Changing a nanobody against a DUF1801 domain-containing protein

The target is a DUF1801 domain-containing protein from Actinomycetes, possibly a single domain of it: MTADPQTVEGYFAALPEATRTALQEVRSTLHDAIPGAQEKISYGIPTLTLRGRNVVSFAGWAKHLSIYPIPAAPEGSELAQRLEAHRSGRGTLKFPLSEPVPLDLVRAVGVLFADQAAGTDPLS

The starting nanobody, numbered sequentially along its chain: DVQLQASGGGSVQAGGSLRLSCVASQNISNFNWMGWYRQVPGSQRERVALIVRDITVLAGSVEGRFTISRDNAKNSIYLQMNNLKPEDSAVYYCRASKNEYYWGQGTQVTVSS

This is the structural model for those sequences.
């Protein structure tokens, strides 16, 4: 593996096929959930931005995917419990490739990040 | 283009209930999400409830009192509002995302103490 890729397409091309396929589903789901998002590489991994600010990052590994950071969800909610079940460390959601990636949860994560980004600007 | 029509607002005493409806002009099974927002004059619209596929997200201030649901056959979402408080008084807006964000017309909810 050469130095970290400088493009999102280069990052995906370097992944194992199973990881690439699963991460592409995550990538597509996050784009759907975050209208207007752009892509870049930030700290070596694919990152979606809105208006130039980082919103969410996602990465593929040999046996799992990860999403950074973990979005805030109402304390005690079913969503918060689902997010906790995928917590790895303080700020990572981990999704083992041995199981189907819960794209419904990934979509909800994207929606929460899009709303947080919109909350820094007035909604019209 | 997506059009959203919200209805079901009205006046109710504190502790009462109302049910808001939002009908979309397109098949909502293809939407990324739908939801309800509310606005008090002089404030920004705030998120009340979202439904993303089968996942629902409620604002902390309404959790346990409000329920969001979806009926794909009627191209509609609903907000069941129970145990209403004067603080819930606002104009409620339906919102949806497909490839862009769409807003419905507001429906007024007024809760008397």
């Amino acid at each position: 593996m050469t130095a970290d890729p400088q493009t999102v397409e280069g990052y995906f091309a370097a992944l194992p096929e199973a990881t690439r396929t699963a991460l592409q589903e995550v990538r597509s789901t996050l784009h759907d959930a975050i209208p207007g998002a752009q892509e870049k590489i930030s700290y070596g991994i694919p990152t979606l931005t809105l208006r130039g600010r980082n919103v969410v990052s996602f990465a593929g590994w040999a046996k799992h995917l990860s999403i950074y950071p973990i979005p805030a969800a109402p304390e005690g909610s079913e969503l918060a419990q689902r997010l906790e079940a995928h917590r790895s460390g303080r700020g990572t959601l981990k999704f083992p490739l041995s199981e189907p990636v819960p794209l419904d949860l990934v979509r909800a994560v994207g929606v929460l990040f899009a709303d947080q980004a919109a909350g820094t600007d007035p909604l019209s | 283009d997506v059009q959203l029509q919200a209805s079901g607002g009205g006046s109710v005493q504190a502790g009462g209930s109302l049910r808001l409806s939002c009908v979309a002009s397109q098949n909502i099974s293809n939407f990324n999400w739908m939801g309800w927002y509310r606005q008090v004059p002089g404030s920004q619209r705030e998120r009340v409830a979202l439904i993303v596929r089968d996942i629902t997200v409620l604002a902390g201030s309404v959790e346990g009192r409000f329920t969001i649901s979806r009926d794909n056959a009627k191209n509609s979402i609903y907000l069941q509002m129970n145990n209403l408080k004067p603080e819930d008084s606002a104009v409620y807006y339906c919102r949806a995302s497909k490839n862009e964000y769409y807003w419905g017309q507001g429906t007024q909810v007024t809760v008397s103490s």

All structures here are models, so every effect on binding is a prediction, not a measurement.

Step 1. As for Asn32Lys + Arg53Trp, the binder ends up with weaker predicted binding than the starting design, which remains the current lead. Its Asn32, in CDR1, hydrogen-bonds to the target's Arg107 and Asp32 backbone, while Arg53, in CDR2, lies against Arg107 despite their like charges. The variant has no reliable placement. Lysine may bring back the repulsion that losing Arg53 should relieve.

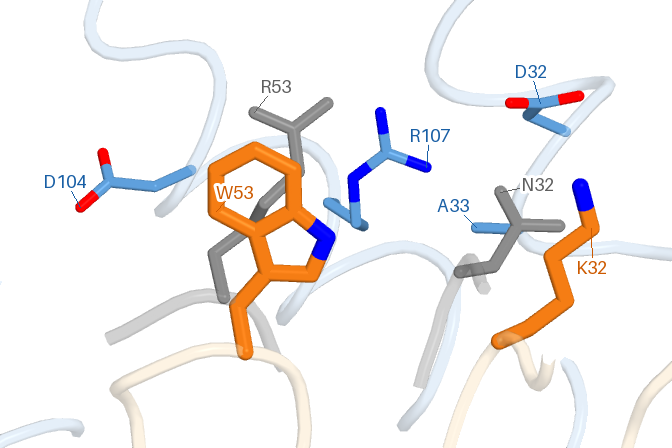
Asn32Lys + Arg53Trp near the target's Asp32, Asp104 and Arg107, with old side chains gray, new ones orange and target residues blue. Each close-up shows one of several predicted models, with close polar atoms joined by dashes; the text counts only contacts that most of the models share.

Step 2. With Asn32Trp + Arg53Tyr, predicted binding comes out weaker than for the current lead. Again the model cannot settle on a pose. Neither new residue is charged, so repulsion will not explain this loss; two rings may be too bulky beside the target's Arg107, or Asn32's hydrogen bonds may be missed.

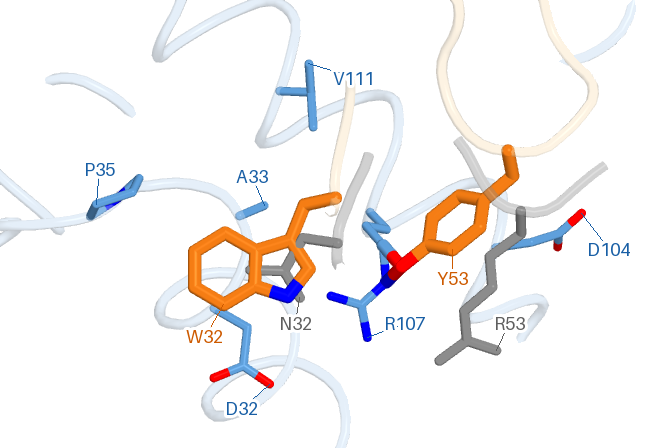
Asn32Trp + Arg53Tyr near the target's Asp32, Pro35 and Arg107.

Step 3. Predicted binding with Arg53Ser + Ile55Phe holds, and the current lead stays. Serine leaves the target's Arg107 and rests on Asp104. Also in CDR2, phenylalanine keeps Ile55's contacts with the target's Asp104, Leu105 and Ala108 and extends to Glu78, Leu79 and Arg82. Removing a like-charge pair and covering more surface brings no net gain, though the swaps could be offsetting each other.

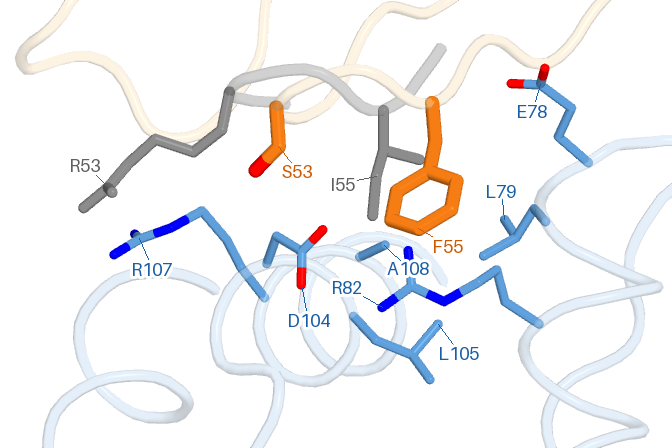
Arg53Ser + Ile55Phe among the target's Leu79, Arg82, Asp104, Arg107 and Ala108.

Step 4. As for Asn32Tyr + Trp33Ile + Ile55Tyr, the binder ends up binding worse in the prediction. The swaps disturb Asn32's hydrogen bonds, neighboring Trp33's packing on the target's Val111, and Ile55's seat on Leu105 and Ala108. Phenylalanine was accommodated at 55, so a ring alone is an unlikely explanation, but without a trustworthy pose I cannot separate the effects.

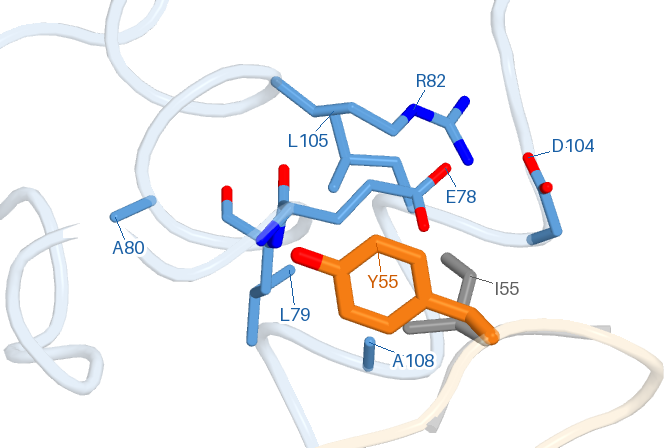
Ile55Tyr, laid onto the earlier pose, near the target's Leu79, Arg82, Leu105 and Ala108.

Step 5. With Asn32Asp + Val52Asn, modeled binding comes out far weaker than for the current lead. Val52, in CDR2, lies on the target's Arg107 and Val111, where a polar amide is probably a poor substitute. Aspartate at binder position 32 could pair with Arg107, but would also face the target's own Asp32. No dependable pose emerges to show which matters more.

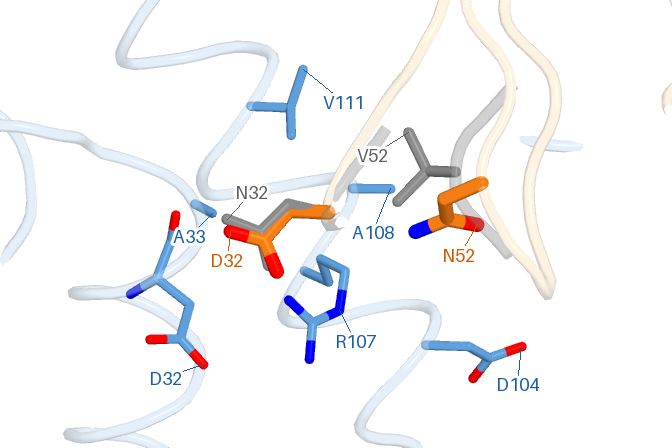
Asn32Asp + Val52Asn, laid onto the earlier pose, near the target's Asp32, Arg107 and Val111.

Step 6. Predicted binding with Leu50Gly + Arg95Gly + Asn99Pro worsens sharply. Leu50, in CDR2, only grazes the target's Val111, and in CDR3, Arg95 and Asn99 merely brush Asp115 and Pro35, respectively. Such light contacts hardly explain why the placement becomes uncertain. The glycines may remove support within the nanobody, and proline may force CDR3 into another shape.

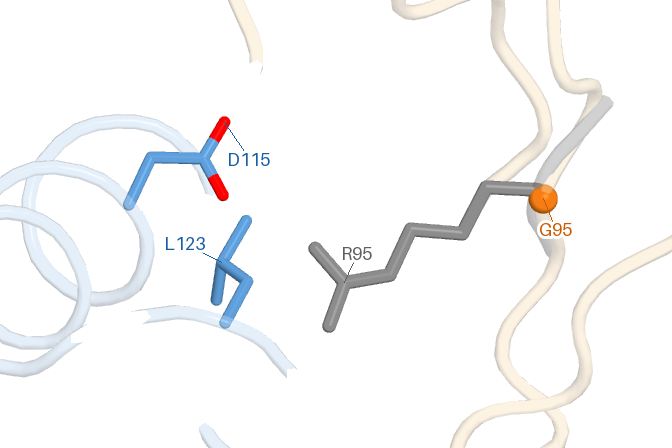
Arg95Gly, laid onto the earlier pose, near the target's Asp115 and Leu123.

Step 7. As for Arg53Tyr + Arg95Val, the binder ends up with poorer predicted binding and no clear pose. Tyrosine again puts a ring beside the target's Arg107, while valine removes a positive charge near Asp115. Both swaps echo earlier losses, which makes each suspect without isolating either.

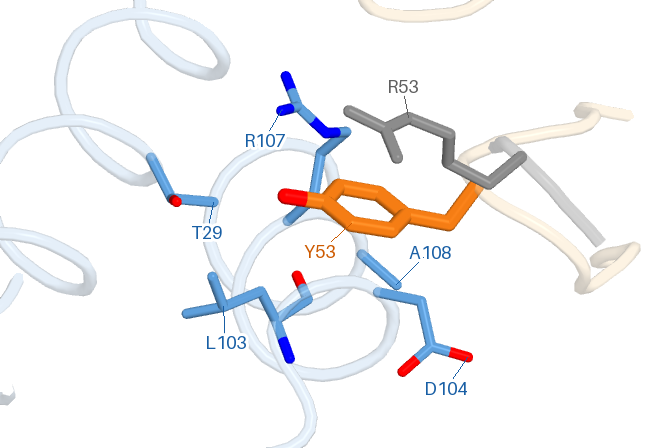
Arg53Tyr, laid onto the earlier pose, near the target's Asp104, Arg107 and Ala108.

Step 8. With Ile55Asp + Ser97Thr, computed binding comes out much weaker than for the current lead, and the pose is unresolved. Aspartate would put a negative charge beside the target's Asp104 and against nonpolar Leu105 and Ala108. That seems the likelier problem, since Ser97, in CDR3, scarcely reaches the target's Pro35 and threonine adds only a methyl group.

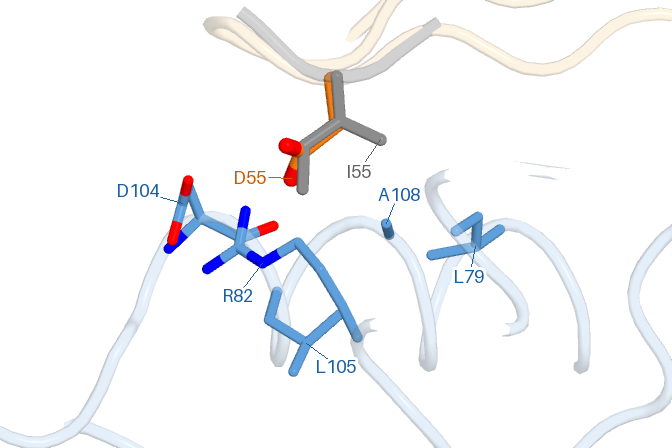
Ile55Asp, laid onto the earlier pose, near the target's Asp104, Leu105 and Ala108.

Step 9. Predicted binding with Val57Ile + Asn99Gly improves, and this design becomes the current lead. At 57, in CDR2, isoleucine keeps valine's contacts with the target's Pro74 and Leu79 and also reaches Leu112, apparently filling a hydrophobic patch more fully. Gly99 skims the target's Pro35 as asparagine did. The visible gain is at 57, though glycine could help through the loop's conformation.

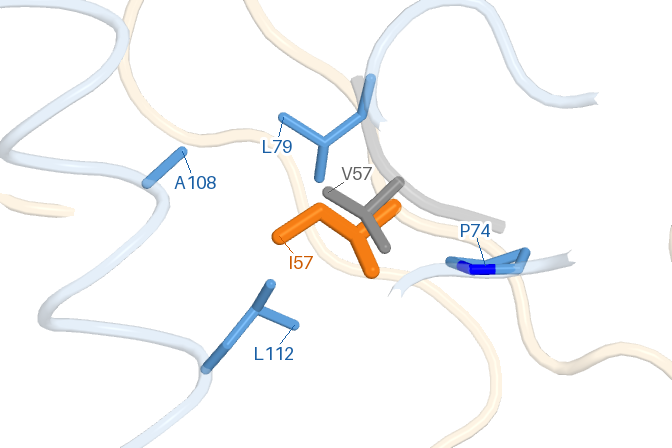
Val57Ile among the target's Pro74, Leu79, Ala108 and Leu112.

Step 10. As for Ile57Asp + Leu58Tyr, the binder ends up binding far worse in the model, with no credible placement. Ile57's patch on the target, formed by Pro74, Leu79 and Leu112, offers a carboxylate nothing to repay the loss of its water. Leu58 has only a glancing contact with Pro74, so the tyrosine's part is harder to judge.

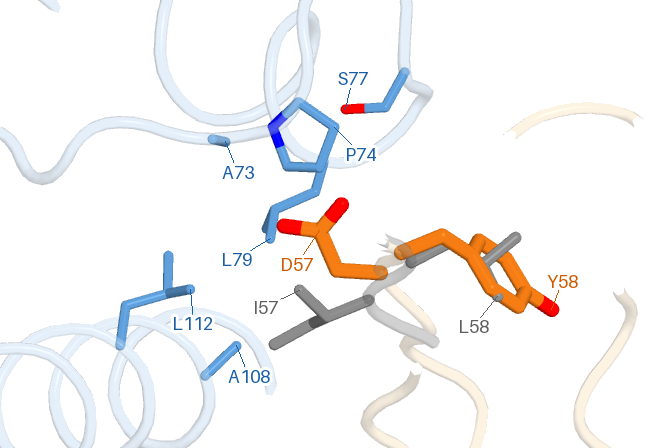
Ile57Asp + Leu58Tyr, laid onto the earlier pose, near the target's Pro74, Leu79 and Leu112.

Step 11. With Ile57Leu + Ser97Gly + Tyr101Lys, predicted binding comes out far weaker than for the current lead. Leucine keeps 57 hydrophobic but branches differently. In CDR3, lysine removes the Tyr101 ring that lies on the target's Pro35, and glycine may loosen the loop beside it. The pose becomes unreliable, and the loss cannot be pinned on leucine.

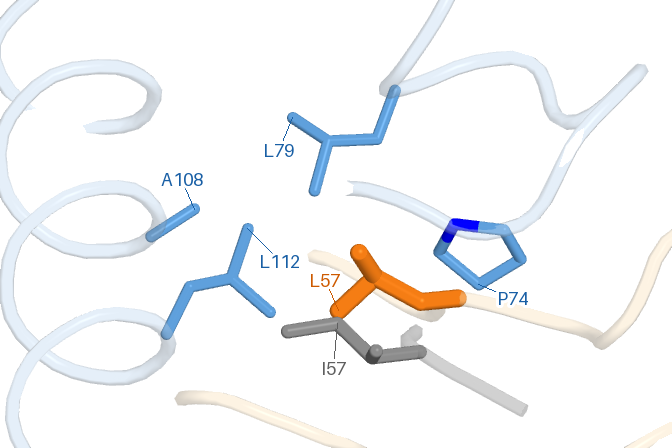
Ile57Leu near the target's Pro74, Leu79 and Leu112.

Step 12. Modeled binding with Ile55Val + Leu58Tyr worsens greatly. Valine shortens the side chain resting on the target's Asp104 and Ala108, and tyrosine again adds bulk near Pro74. The model finds no firm pose. Leu58Tyr is shared with step 10, so it may contribute to both losses, but it never appears alone.

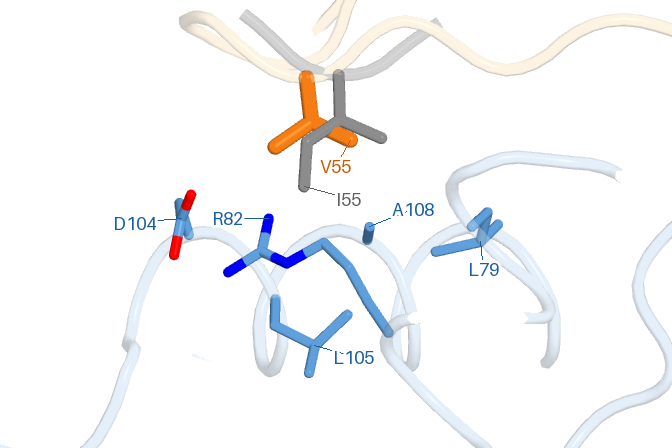
Ile55Val near the target's Asp104, Leu105 and Ala108.

Step 13. As for Asn30Thr + Ser97Val, the binder ends up with far better predicted binding, and this becomes the current lead. Val97 sits against the target's Pro35, which serine only brushed, and a nonpolar side chain should suit that ring. Position 30, in CDR1, makes no lasting contact either way. The pose also shifts: the binder's Asn32 gains Pro35, and Trp33 packs against the target's Ala114 and hydrogen-bonds to its Ala33 backbone. Meanwhile Asn32 loses its bond to Arg107, and Tyr101 leaves Pro35. Valine is the more evident contributor, but the gain belongs to the pair.

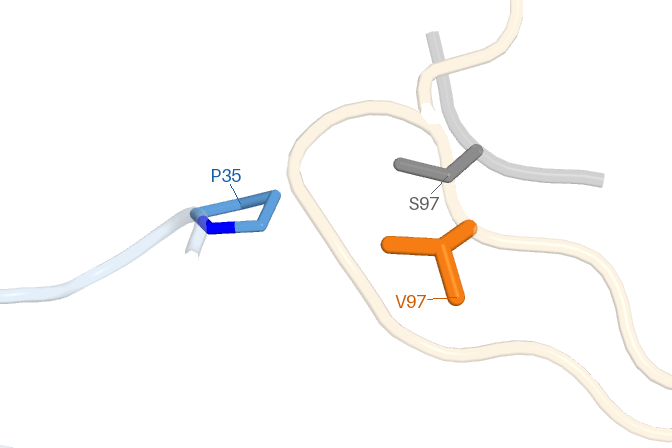
Ser97Val beside the target's Pro35.

Step 14. With Arg53Asp + Glu100Arg, predicted binding comes out weaker than for the current lead. Asp53 turns the like-charge pairing with the target's Arg107 into a salt bridge, and Arg100, in CDR3, just reaches Pro35 where glutamate had no stable contact. Elsewhere, the binder's Ile55 gains Leu79 and Tyr101 regains Pro35, but Trp33 leaves Ala114, and Asn32 trades its backbone hydrogen bond and Pro35 contact for packing on the target's Asp32. Those changes may outweigh the salt bridge.

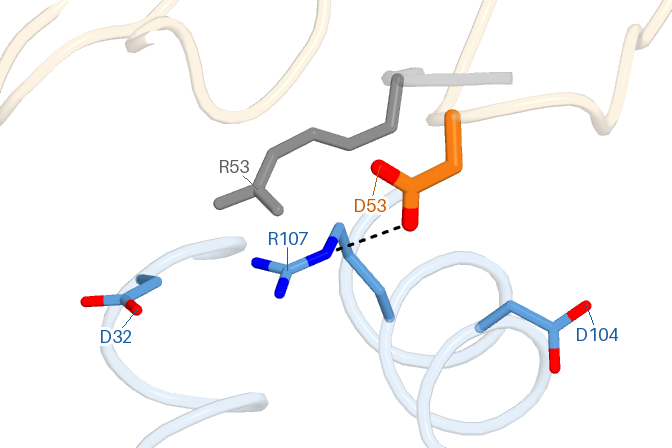
Arg53Asp near the target's Asp32, Asp104 and Arg107.

Step 15. Computed binding with Ser29Leu + Phe31Met worsens. Neither CDR1 position holds a contact with the target before or after, so the effect is presumably indirect, through loop shape. The binder's Asn32 moves off Pro35 toward the target's Asp32 and Arg107, and Tyr101 returns to Pro35. Trp33 loses Ala114, and framework Tyr37 loses Thr120.

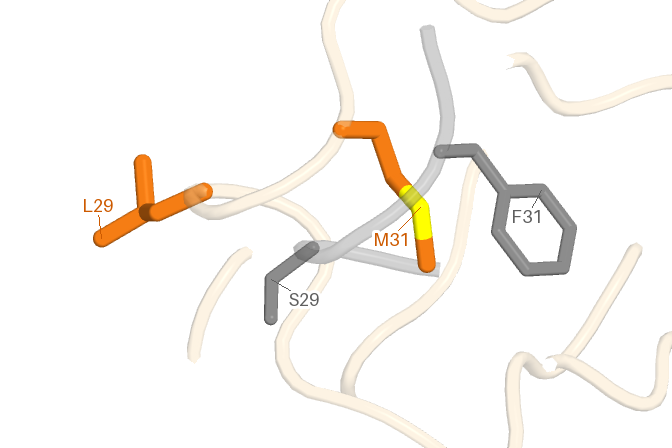
Ser29Leu + Phe31Met, with no target residue close enough to draw.

Step 16. As for Trp33Ile + Ile55Trp, the binder ends up with much worse predicted binding and an uncertain pose. Trp33 spans the target's Val111, Ala114 and Asp115 and bonds to its Ala33 backbone, which an isoleucine side chain cannot reproduce. Tryptophan at 55 may also be too large for the spot by Asp104 and Ala108. Either could be responsible.

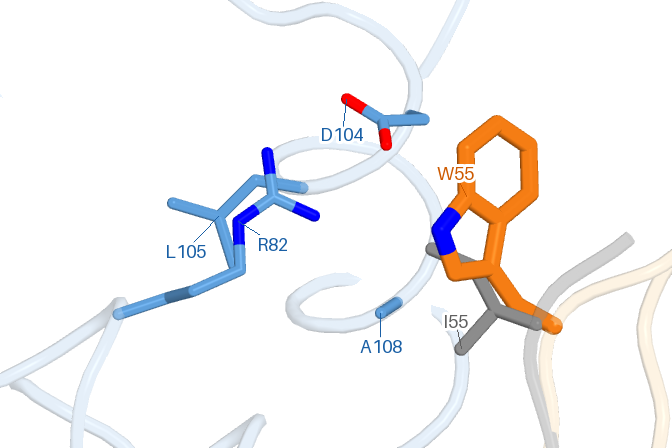
Ile55Trp, laid onto the earlier pose, near the target's Arg82, Asp104 and Ala108.

Step 17. With Asn32Ala + Trp33Ala + Glu100Arg, predicted binding comes out stronger, making this the current lead. The binder's positions 32 and 33 give up their hydrogen bonds: Ala32 only skims the target's Asp32 and Arg107, and Ala33 keeps just Val111. Arg100 lightly touches Pro35. The pose shifts, and framework Arg45 releases the target's Thr120 and Pro122, while Arg47 gains a backbone-to-backbone hydrogen bond with Thr120 and packing and a salt bridge with Asp121. Trimming CDR1 may let the framework seat better, and it shows that Trp33 is dispensable in this combination. Arg100 also appeared in the loss at step 14, so its share is unclear.

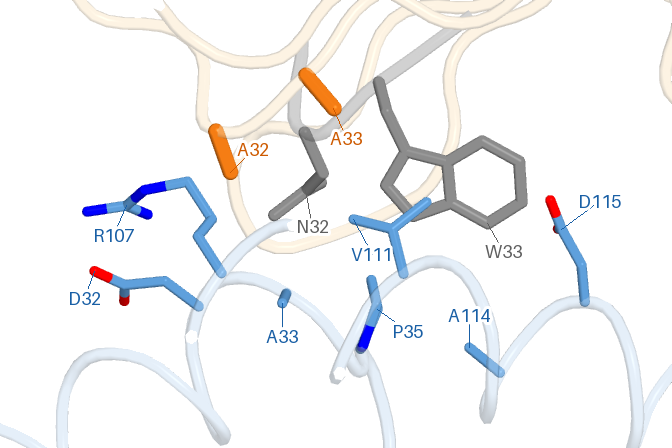
Asn32Ala + Trp33Ala near the target's Asp32, Pro35, Arg107 and Val111.

Step 18. Predicted binding with Arg95Asn + Tyr101Leu worsens severely, leaving no convincing pose. In the current lead, Arg95 forms a salt bridge with the target's Asp115, and Tyr101 again lies on Pro35. Asparagine loses the charge and reach, and leucine loses the flat ring, so both CDR3 contacts are probably compromised.

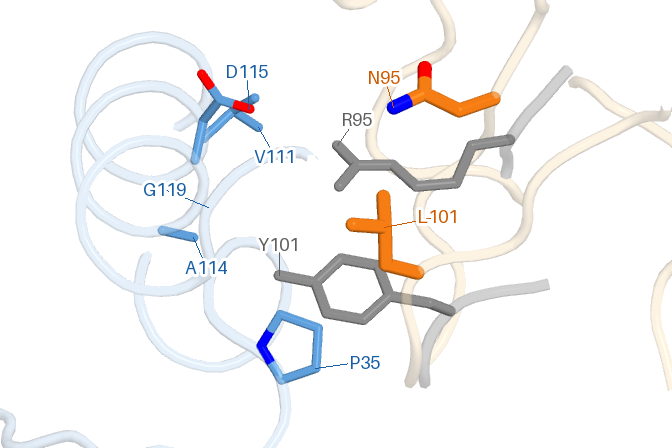
Arg95Asn + Tyr101Leu near the target's Pro35 and Asp115.

The best design overall comes from step 17 and carries Asn30Thr + Asn32Ala + Trp33Ala + Val57Ile + Ser97Val + Asn99Gly + Glu100Arg. It has a confidently modeled interface and is predicted to bind far better than the start.

Its sequence: DVQLQASGGGSVQAGGSLRLSCVASQNISTFAAMGWYRQVPGSQRERVALIVRDITILAGSVEGRFTISRDNAKNSIYLQMNNLKPEDSAVYYCRAVKGRYYWGQGTQVTVSS

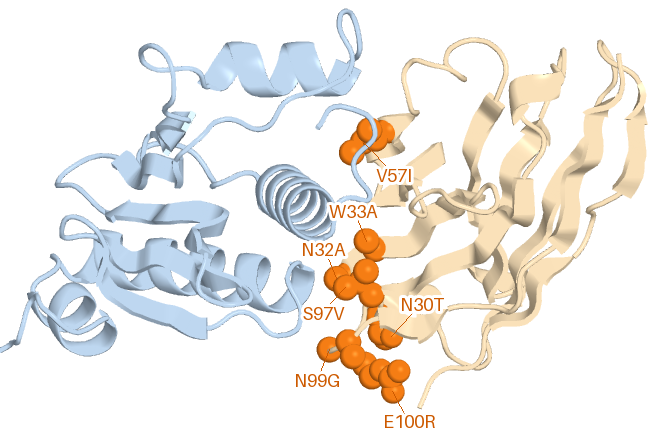
The whole final complex, with the target pale blue, the binder pale orange and side chains that differ from the start as orange spheres.

For this target, the predictions favor nonpolar side chains along its helical face. The binder's Ile57 meets Leu79 and Leu112, Ile55 and Val52 meet Ala108, and Leu50 and Ala33 cover Val111. At the target's Pro35, they favor valine at binder position 97 and tyrosine at 101. The target's acidic stretch calls for polar partners: Arg95 and Arg47 pair with Asp115, Tyr37 hydrogen-bonds to it, and Arg47 also holds Thr120 and Asp121.

Alanines at binder positions 32 and 33 are favored, at least together and alongside Arg100. The predictions argue against acids at 55 or 57, asparagine at 52, bulky residues at 32, rings at 53 or 58, and replacing Arg95 or Tyr101, though each warning comes from combined swaps. Extra contact is not enough by itself: neither the wider reach of Phe55 nor a salt bridge to the target's Arg107 comes with better predicted binding.